Designing a nanobody against a DUF5615 family PIN-like protein

The target, from the Terrabacteria group, possibly one domain of the full protein: MLRLLSDENFNGDIVRGLFLRQPDLDLVRVQDVGLRKVDDQAILDWAANNERILLTHDRATMPDFAYERLARGEQMAGLFVVNDRMPVRQVIDELLLLIDCSEQPEWKGVVLYLPL

The starting nanobody: QVQLQESGGGLVQAGGSLRLSCAASGTIDNVLLMGWYRQAPGKERELVAGISSTGRTYYADSVKGRFTISRDNAKNTVYLQMNSLKPEDTAVYYCAVRYIVRGRGSRLYLYWGQGTQVTVSS

The site combines a helical face, including target E94, L97, D100 and C101, with a strand around V111 and Y113 and nearby Y67, W107 and L116. The binder's CDR1, CDR2 and framework meet the helical face, while CDR3 reaches across to the strand. Numbering is sequential along each chain, with no antibody scheme.

All structures and binding effects here come from computation, and none has been measured. Each variant is built on and compared with the template, the best design so far. Edited residues are always the binder's, and the partners they touch are the target's.

G103 in CDR3 only grazes target Y67. Would G103->E be a step backward for this binder?

Prediction: No, more like standing still. The glutamate finds no lasting partner, so its charge probably has little to act on. The template is unchanged.

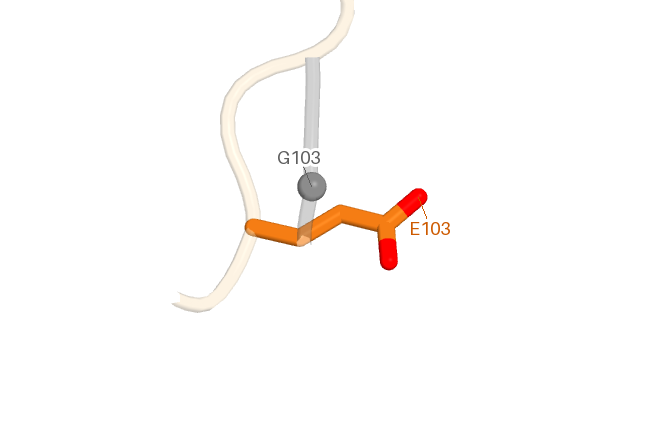
G103->E, with no target residue near enough to draw; close-ups show old side chains in gray, new ones in orange and target residues in blue. Throughout, dashed lines are the polar contacts of just the one model drawn; the text follows the consensus of the predictions, so the two can differ.

R56 in CDR2 forms a salt bridge with target E103, rests against D100 and hydrogen-bonds to its backbone. S106 in CDR3 pairs backbone to backbone with V111 and Y113. Do R56->N and S106->I compromise binding?

Prediction: Yes, binding is compromised, and the model cannot place the binder reliably. Asparagine lacks arginine's reach and charge, and isoleucine may crowd the strand pairing. Either could be responsible, and both are dropped.

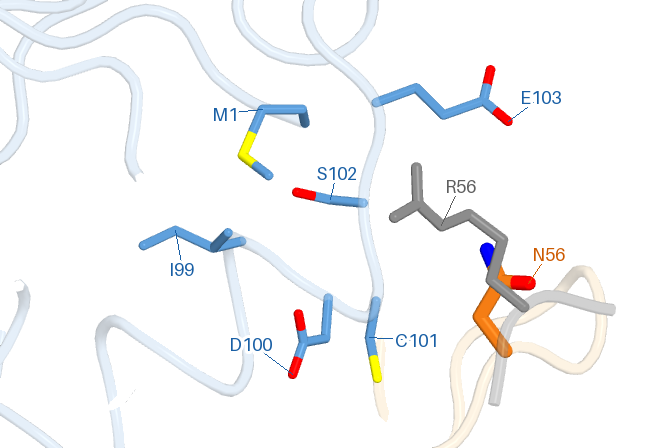
R56->N near target D100, C101 and E103.

Beside S106 and its strand pairing, R107 lies against target Y113. How would S106->A with R107->Y change the interaction?

Prediction: They would strengthen it. A106 keeps the backbone bonds and adds contact with L112, while Y107 touches both Y113 and L116. Binder R104 also gains a backbone hydrogen bond to Y67. Less polar side chains plausibly suit this hydrophobic strand. Both edits enter the template.

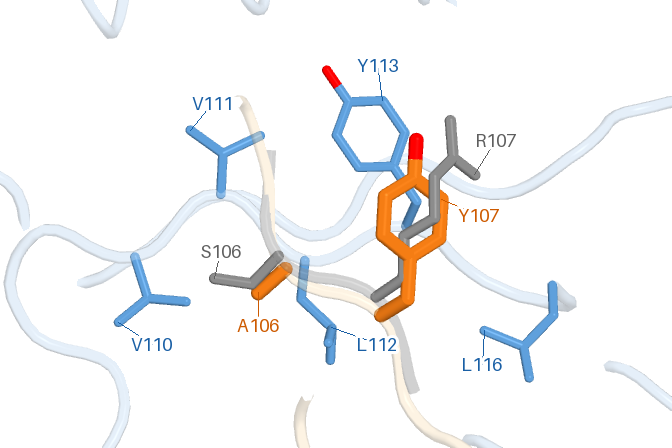
S106->A and R107->Y beside target V111, L112, Y113 and L116.

S52 in CDR2 sits against target C101, and Y107 against Y113 and L116. Would S52->W with Y107->F be a step backward?

Prediction: Yes, binding worsens sharply, and no dependable pose emerges. Tryptophan may be too large for serine's space, though the loss of the tyrosine hydroxyl could contribute. Neither edit is kept.

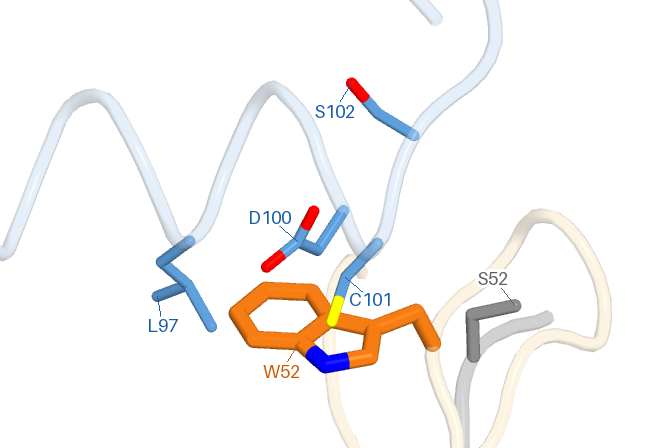
S52->W, laid onto the template's pose, near target L97, D100 and C101.

In CDR3, I100 touches target W107 and L108 touches L114. Tell me if I100->V with L108->I compromises binding.

Prediction: Yes, it does. The binder shifts, leaving V100 without a steady contact and I108 against W107 and L112. Binder Y58 gains contacts with D93 and L96, but A106 loses its bond to Y113, R104 its bond to Y67, and R98 its contact with L97. Those losses apparently outweigh the gains, and the template stands.

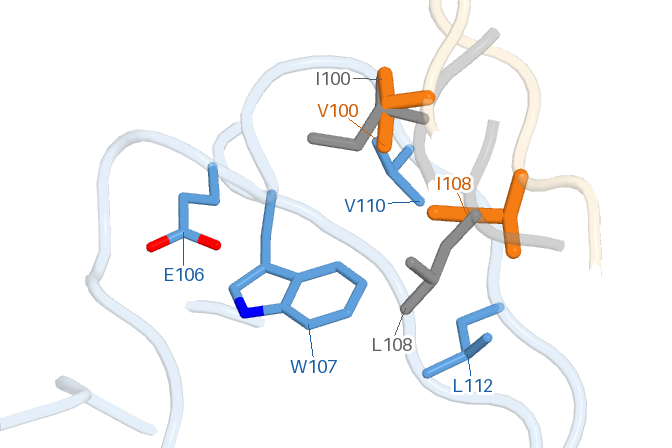
L108->I and I100->V near target W107, V110 and L112, with the old binder laid onto the variant's pose.

Two CDR3 arginines form salt bridges: R98 with target E94, and R104 with target D64. R98 also touches L97, and R104's backbone bonds to Y67. How would R98->F with R104->I change the interaction?

Prediction: They would strengthen it greatly. The pose moves, with F98 against L116 and I104 lacking a steady partner. Binder L32 now meets E106, L47 meets D93, and Y58 hydrogen-bonds to R21, while A106 and Y107 let go of Y113. The new seating may be worth more than the salt bridges, though neither edit can be credited alone. Both are carried forward.

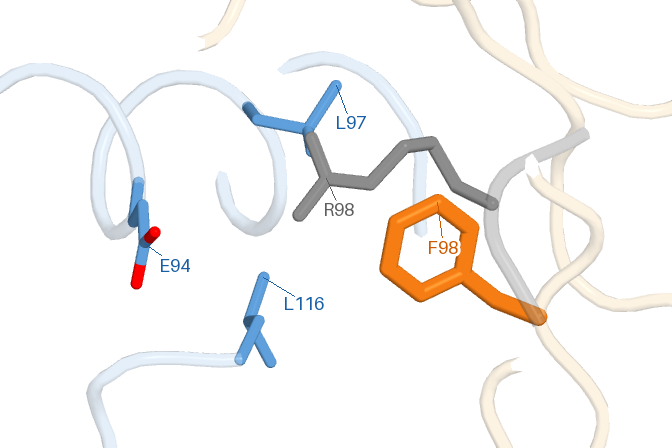
R98->F near target E94, L97 and L116.

A106 now rests on target V110, and Y107 just brushes Y67. Would A106->F with Y107->F be a step backward?

Prediction: Yes, binding worsens. F106 still touches V110, but binder I100 no longer does, and F107 has no stable contact. A ring at 106 may crowd its neighbours. The template stays.

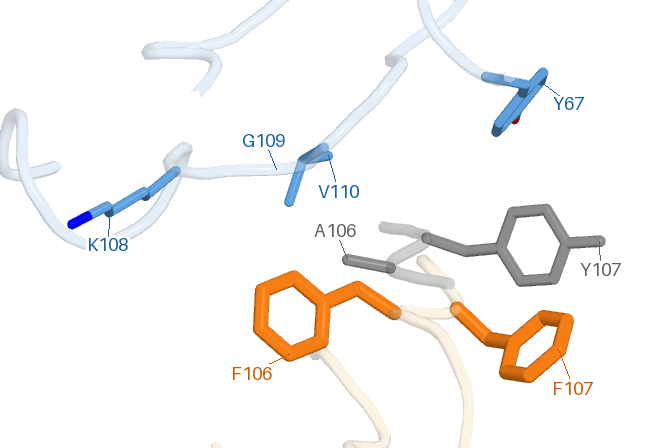
A106->F and Y107->F near target Y67, G109 and V110.

Y58 in CDR2 hydrogen-bonds to target R21 and D93 and lies across L96, L97 and D100. I100 touches E106, W107 and V110. Do Y58->I and I100->L compromise binding?

Prediction: Yes, severely, and the pose becomes uncertain. Isoleucine cannot supply tyrosine's hydrogen bonds, and leucine's different branching may fit poorly at 100. Both are discarded.

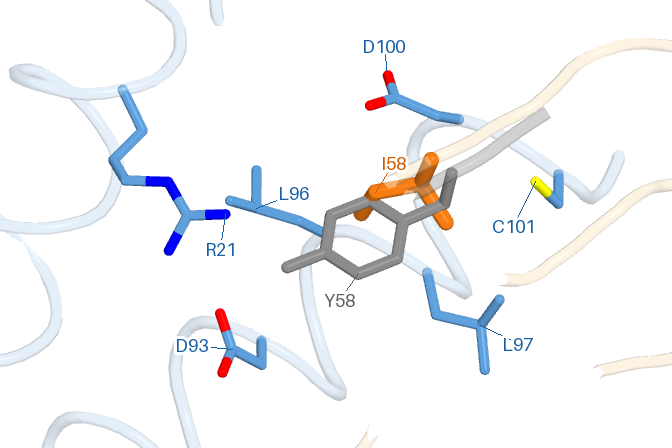
Y58->I near target R21, D93, L96 and L97.

G105 in CDR3 has no steady contact with the target. How would G105->P change the interaction?

Prediction: It would strengthen it. Proline settles against Y67 and V111. Binder I104 also reaches Y67 and Y107 reaches V111, although I100 leaves W107. The ring likely adds hydrophobic surface while stiffening the loop in a useful shape. P105 joins the template.

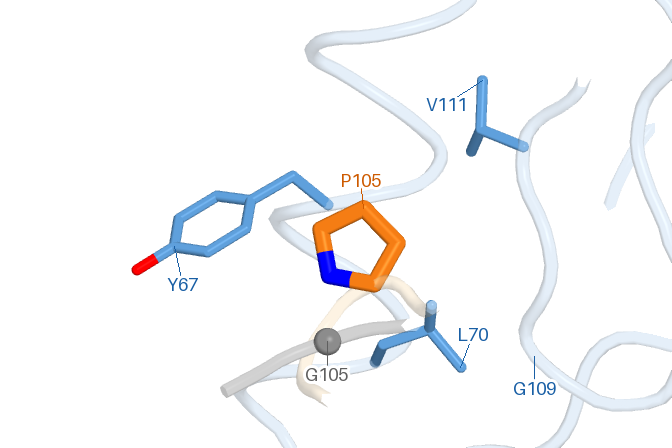
G105->P near target Y67, L70 and V111.

G50 in CDR2 lightly touches target L97 and C101, and R102 in CDR3 hydrogen-bonds to the backbone of E106 and K108. Would G50->S with R102->L be a step backward?

Prediction: Yes, a long one, with no trustworthy pose. Leucine's side chain cannot donate hydrogen bonds, and even serine may be too much where glycine lies close to the helix. Neither is retained.

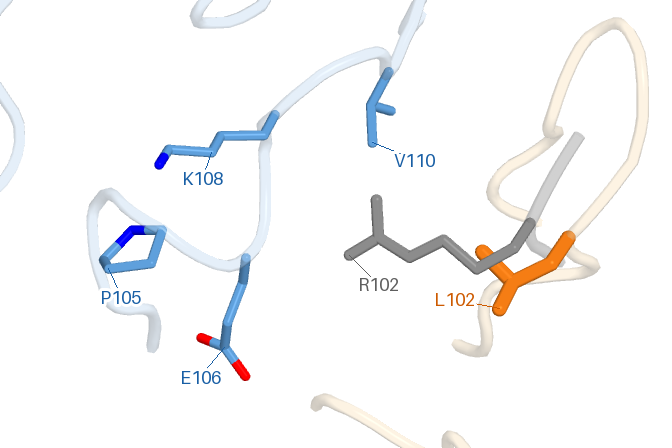
R102->L, laid onto the template's pose, near target E106, K108 and V110.

Y58 bonds to target R21 and D93, and R102 to the backbone of E106 and K108. Tell me if Y58->R with R102->K compromises binding.

Prediction: Yes, binding is compromised. R58 forms a salt bridge with D100 but brings positive charge close to R21, and K102 holds no steady contact. Binder D61 loses its salt bridge with R21, and L47 leaves D93. Charge repulsion and lost hydrogen bonds probably both contribute. The template holds.

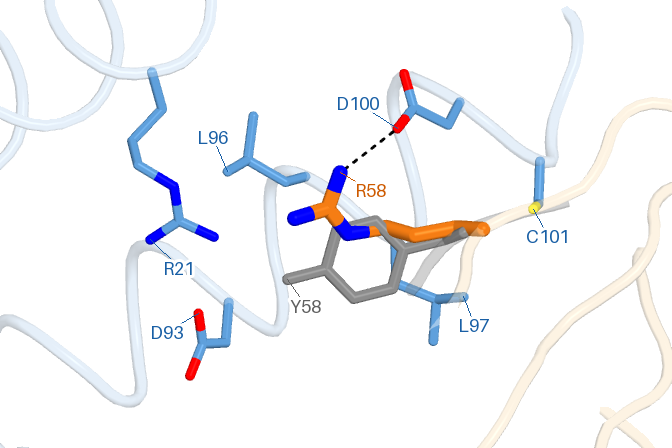
Y58->R near target R21, D93 and D100.

L32 in CDR1 lies against target S102, E106 and W107. How would L32->I change the interaction?

Prediction: It likely wouldn't change it. Isoleucine keeps E106 and W107 but not S102, while binder I100 gains E106 and Y58 loses D100. A similarly sized aliphatic side chain seems to serve equally well. L32 stays.

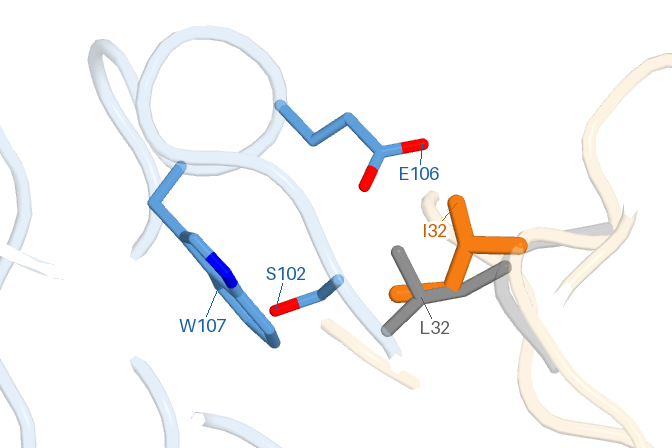
L32->I beside target S102, E106 and W107.

L108 now touches target W107 and L112, while Y58 links R21 and D93. Would Y58->R with L108->M be a step backward?

Prediction: Yes, binding worsens markedly. M108 keeps leucine's partners. R58 again pairs with D100 and sits near R21, and binder D61 and L47 again lose their holds on R21 and D93. That repetition casts suspicion on the arginine, without clearing the methionine. Both are dropped.

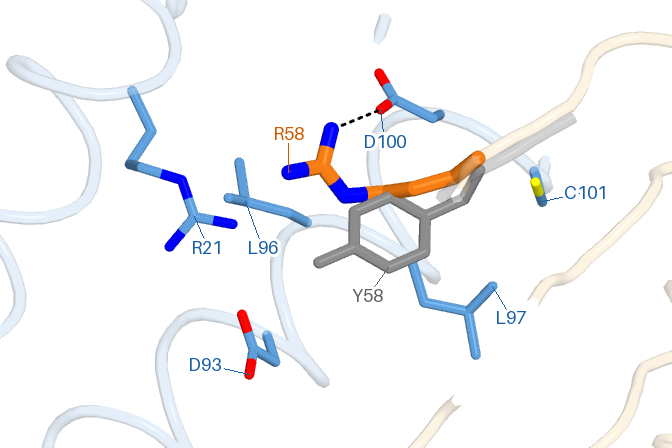
Y58->R among target R21, L96 and D100.

Return to L32, against target S102, E106 and W107. Does L32->F compromise binding?

Prediction: Yes, it weakens it. The ring keeps the same partners, but binder R102 loses its bond to K108, I100 leaves V110, and R56 no longer rests against D100. The extra bulk seems to disturb neighbouring contacts, and the template keeps leucine.

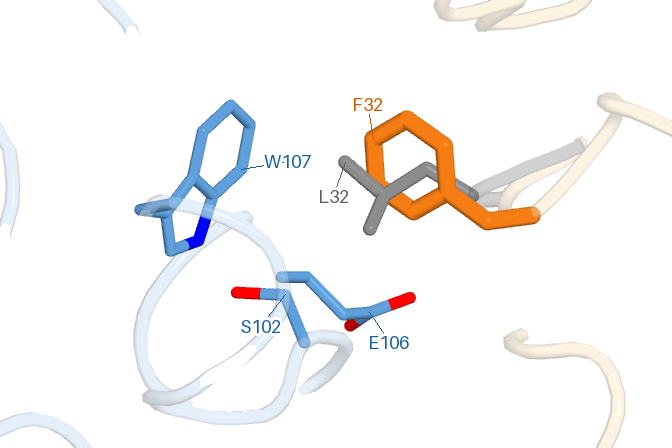
L32->F beside target S102, E106 and W107.

Y58 spans target R21, D93 and the nearby leucines, and L108 meets W107 and L112. How would Y58->T with L108->F change the interaction?

Prediction: They would weaken it greatly. T58 touches L97, D100 and C101 but loses tyrosine's hydrogen bonds. F108 adds L116, yet binder I104 leaves Y67, P105 leaves V111, and R102 releases K108. Threonine is probably too short, and the larger ring may unsettle CDR3. Neither is adopted.

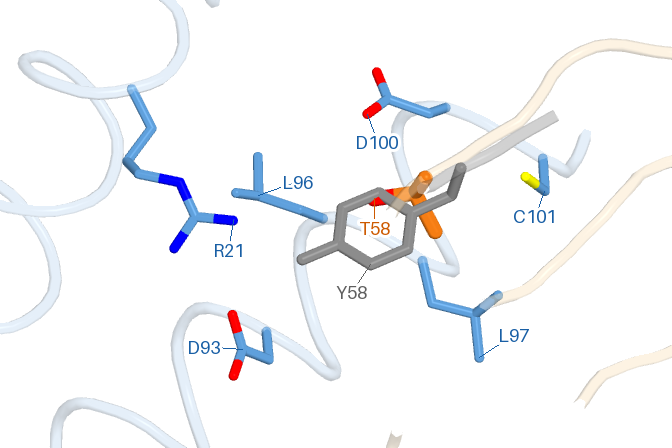
Y58->T near target R21, D93, L97 and C101.

A106 touches target V110 and pairs its backbone with G109 and V111, while Y58 bonds to R21 and D93. Would Y58->D with A106->V be a step backward?

Prediction: Yes, a large one. D58 lacks those bonds and puts negative charge beside D100. V106 still touches V110 but loses the strand pairing. Repulsion and crowding are both plausible causes, and the template is unchanged.

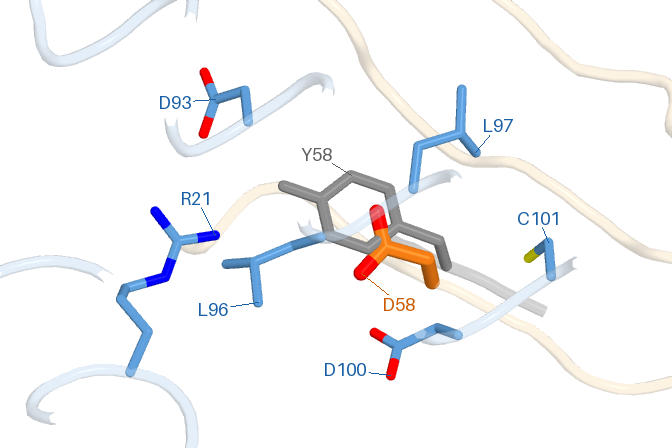
Y58->D near target R21, D93 and D100.

Y58 combines bonds to target R21 and D93 with packing on L96, L97 and D100. Tell me if Y58->L alone compromises binding.

Prediction: Yes, badly. Leucine retains only L97 and D100, while binder D61 loses R21 and L47 loses D93. This single edit suggests that hydrophobicity is not enough here, and that tyrosine's reach and hydroxyl matter. Y58 stays.

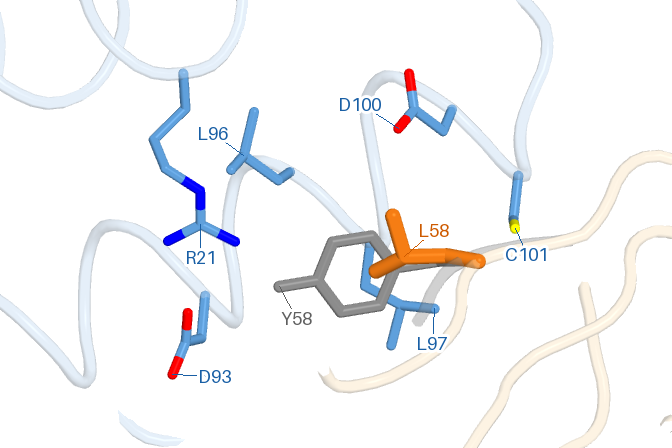
Y58->L near target R21, D93, L97 and D100.

D29 in CDR1 has no steady target contact, and L110 in CDR3 rests on target L116. How would D29->P with L110->S change the interaction?

Prediction: They would strengthen it. Neither new residue holds a contact. Framework Y37 gains a hydrogen bond to E94, while binder L32 leaves S102, L33 leaves C101, and F98 leaves L97. The contacts do not readily explain the gain, though proline might steady CDR1. Both edits are kept.

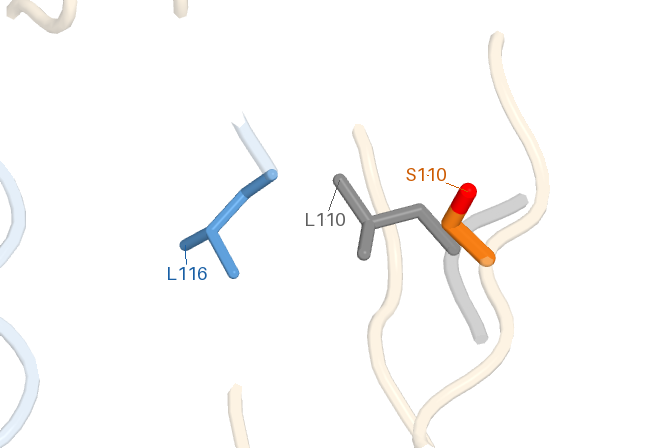
L110->S near target L116.

This variant is the best design overall, with a confidently modelled interface and far better predicted binding than the start. It carries D29->P, R98->F, R104->I, G105->P, S106->A, R107->Y and L110->S.

Its sequence is: QVQLQESGGGLVQAGGSLRLSCAASGTIPNVLLMGWYRQAPGKERELVAGISSTGRTYYADSVKGRFTISRDNAKNTVYLQMNSLKPEDTAVYYCAVFYIVRGIPAYLYSYWGQGTQVTVSS

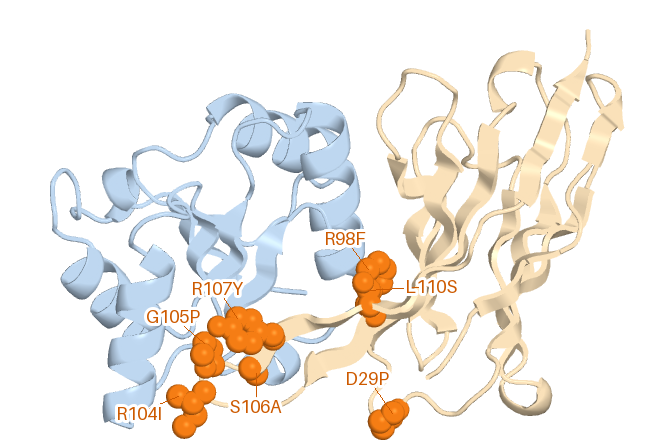
The final complex, with the target in pale blue, the binder in pale orange and side chains that differ from the start as orange spheres.

On the target's helical face, the predictions favor tyrosine at binder position 58, bonding to R21 and D93 while covering L96 and L97. Every replacement tried there fares worse, whether hydrophobic, polar or charged, though only leucine is tested alone. Around it, binder Y37 bonds to E94, L33 and L47 touch L97, D61 pairs with R21, and R56 pairs with E103.

Along the target's strand and the surface beside it, the predictions favor proline at binder position 105 against Y67 and V111, and a small alanine at 106 whose backbone pairs with G109 and V111. Hydrophobic side chains fill out this region: F98 on target L116, I100 on W107 and V110, I104 on L70, Y107 on V111 and L108 on L112. Binder R102 supplies hydrogen bonds to the backbone of E106 and K108, and position 32 suits leucine or isoleucine.

The predictions argue against an aromatic ring at binder position 32 and against either charge at 58. Less certainly, because those edits come in pairs, they discourage added bulk at 50, 52 and 106 and the replacement of R56, I100, R102, Y107 or L108.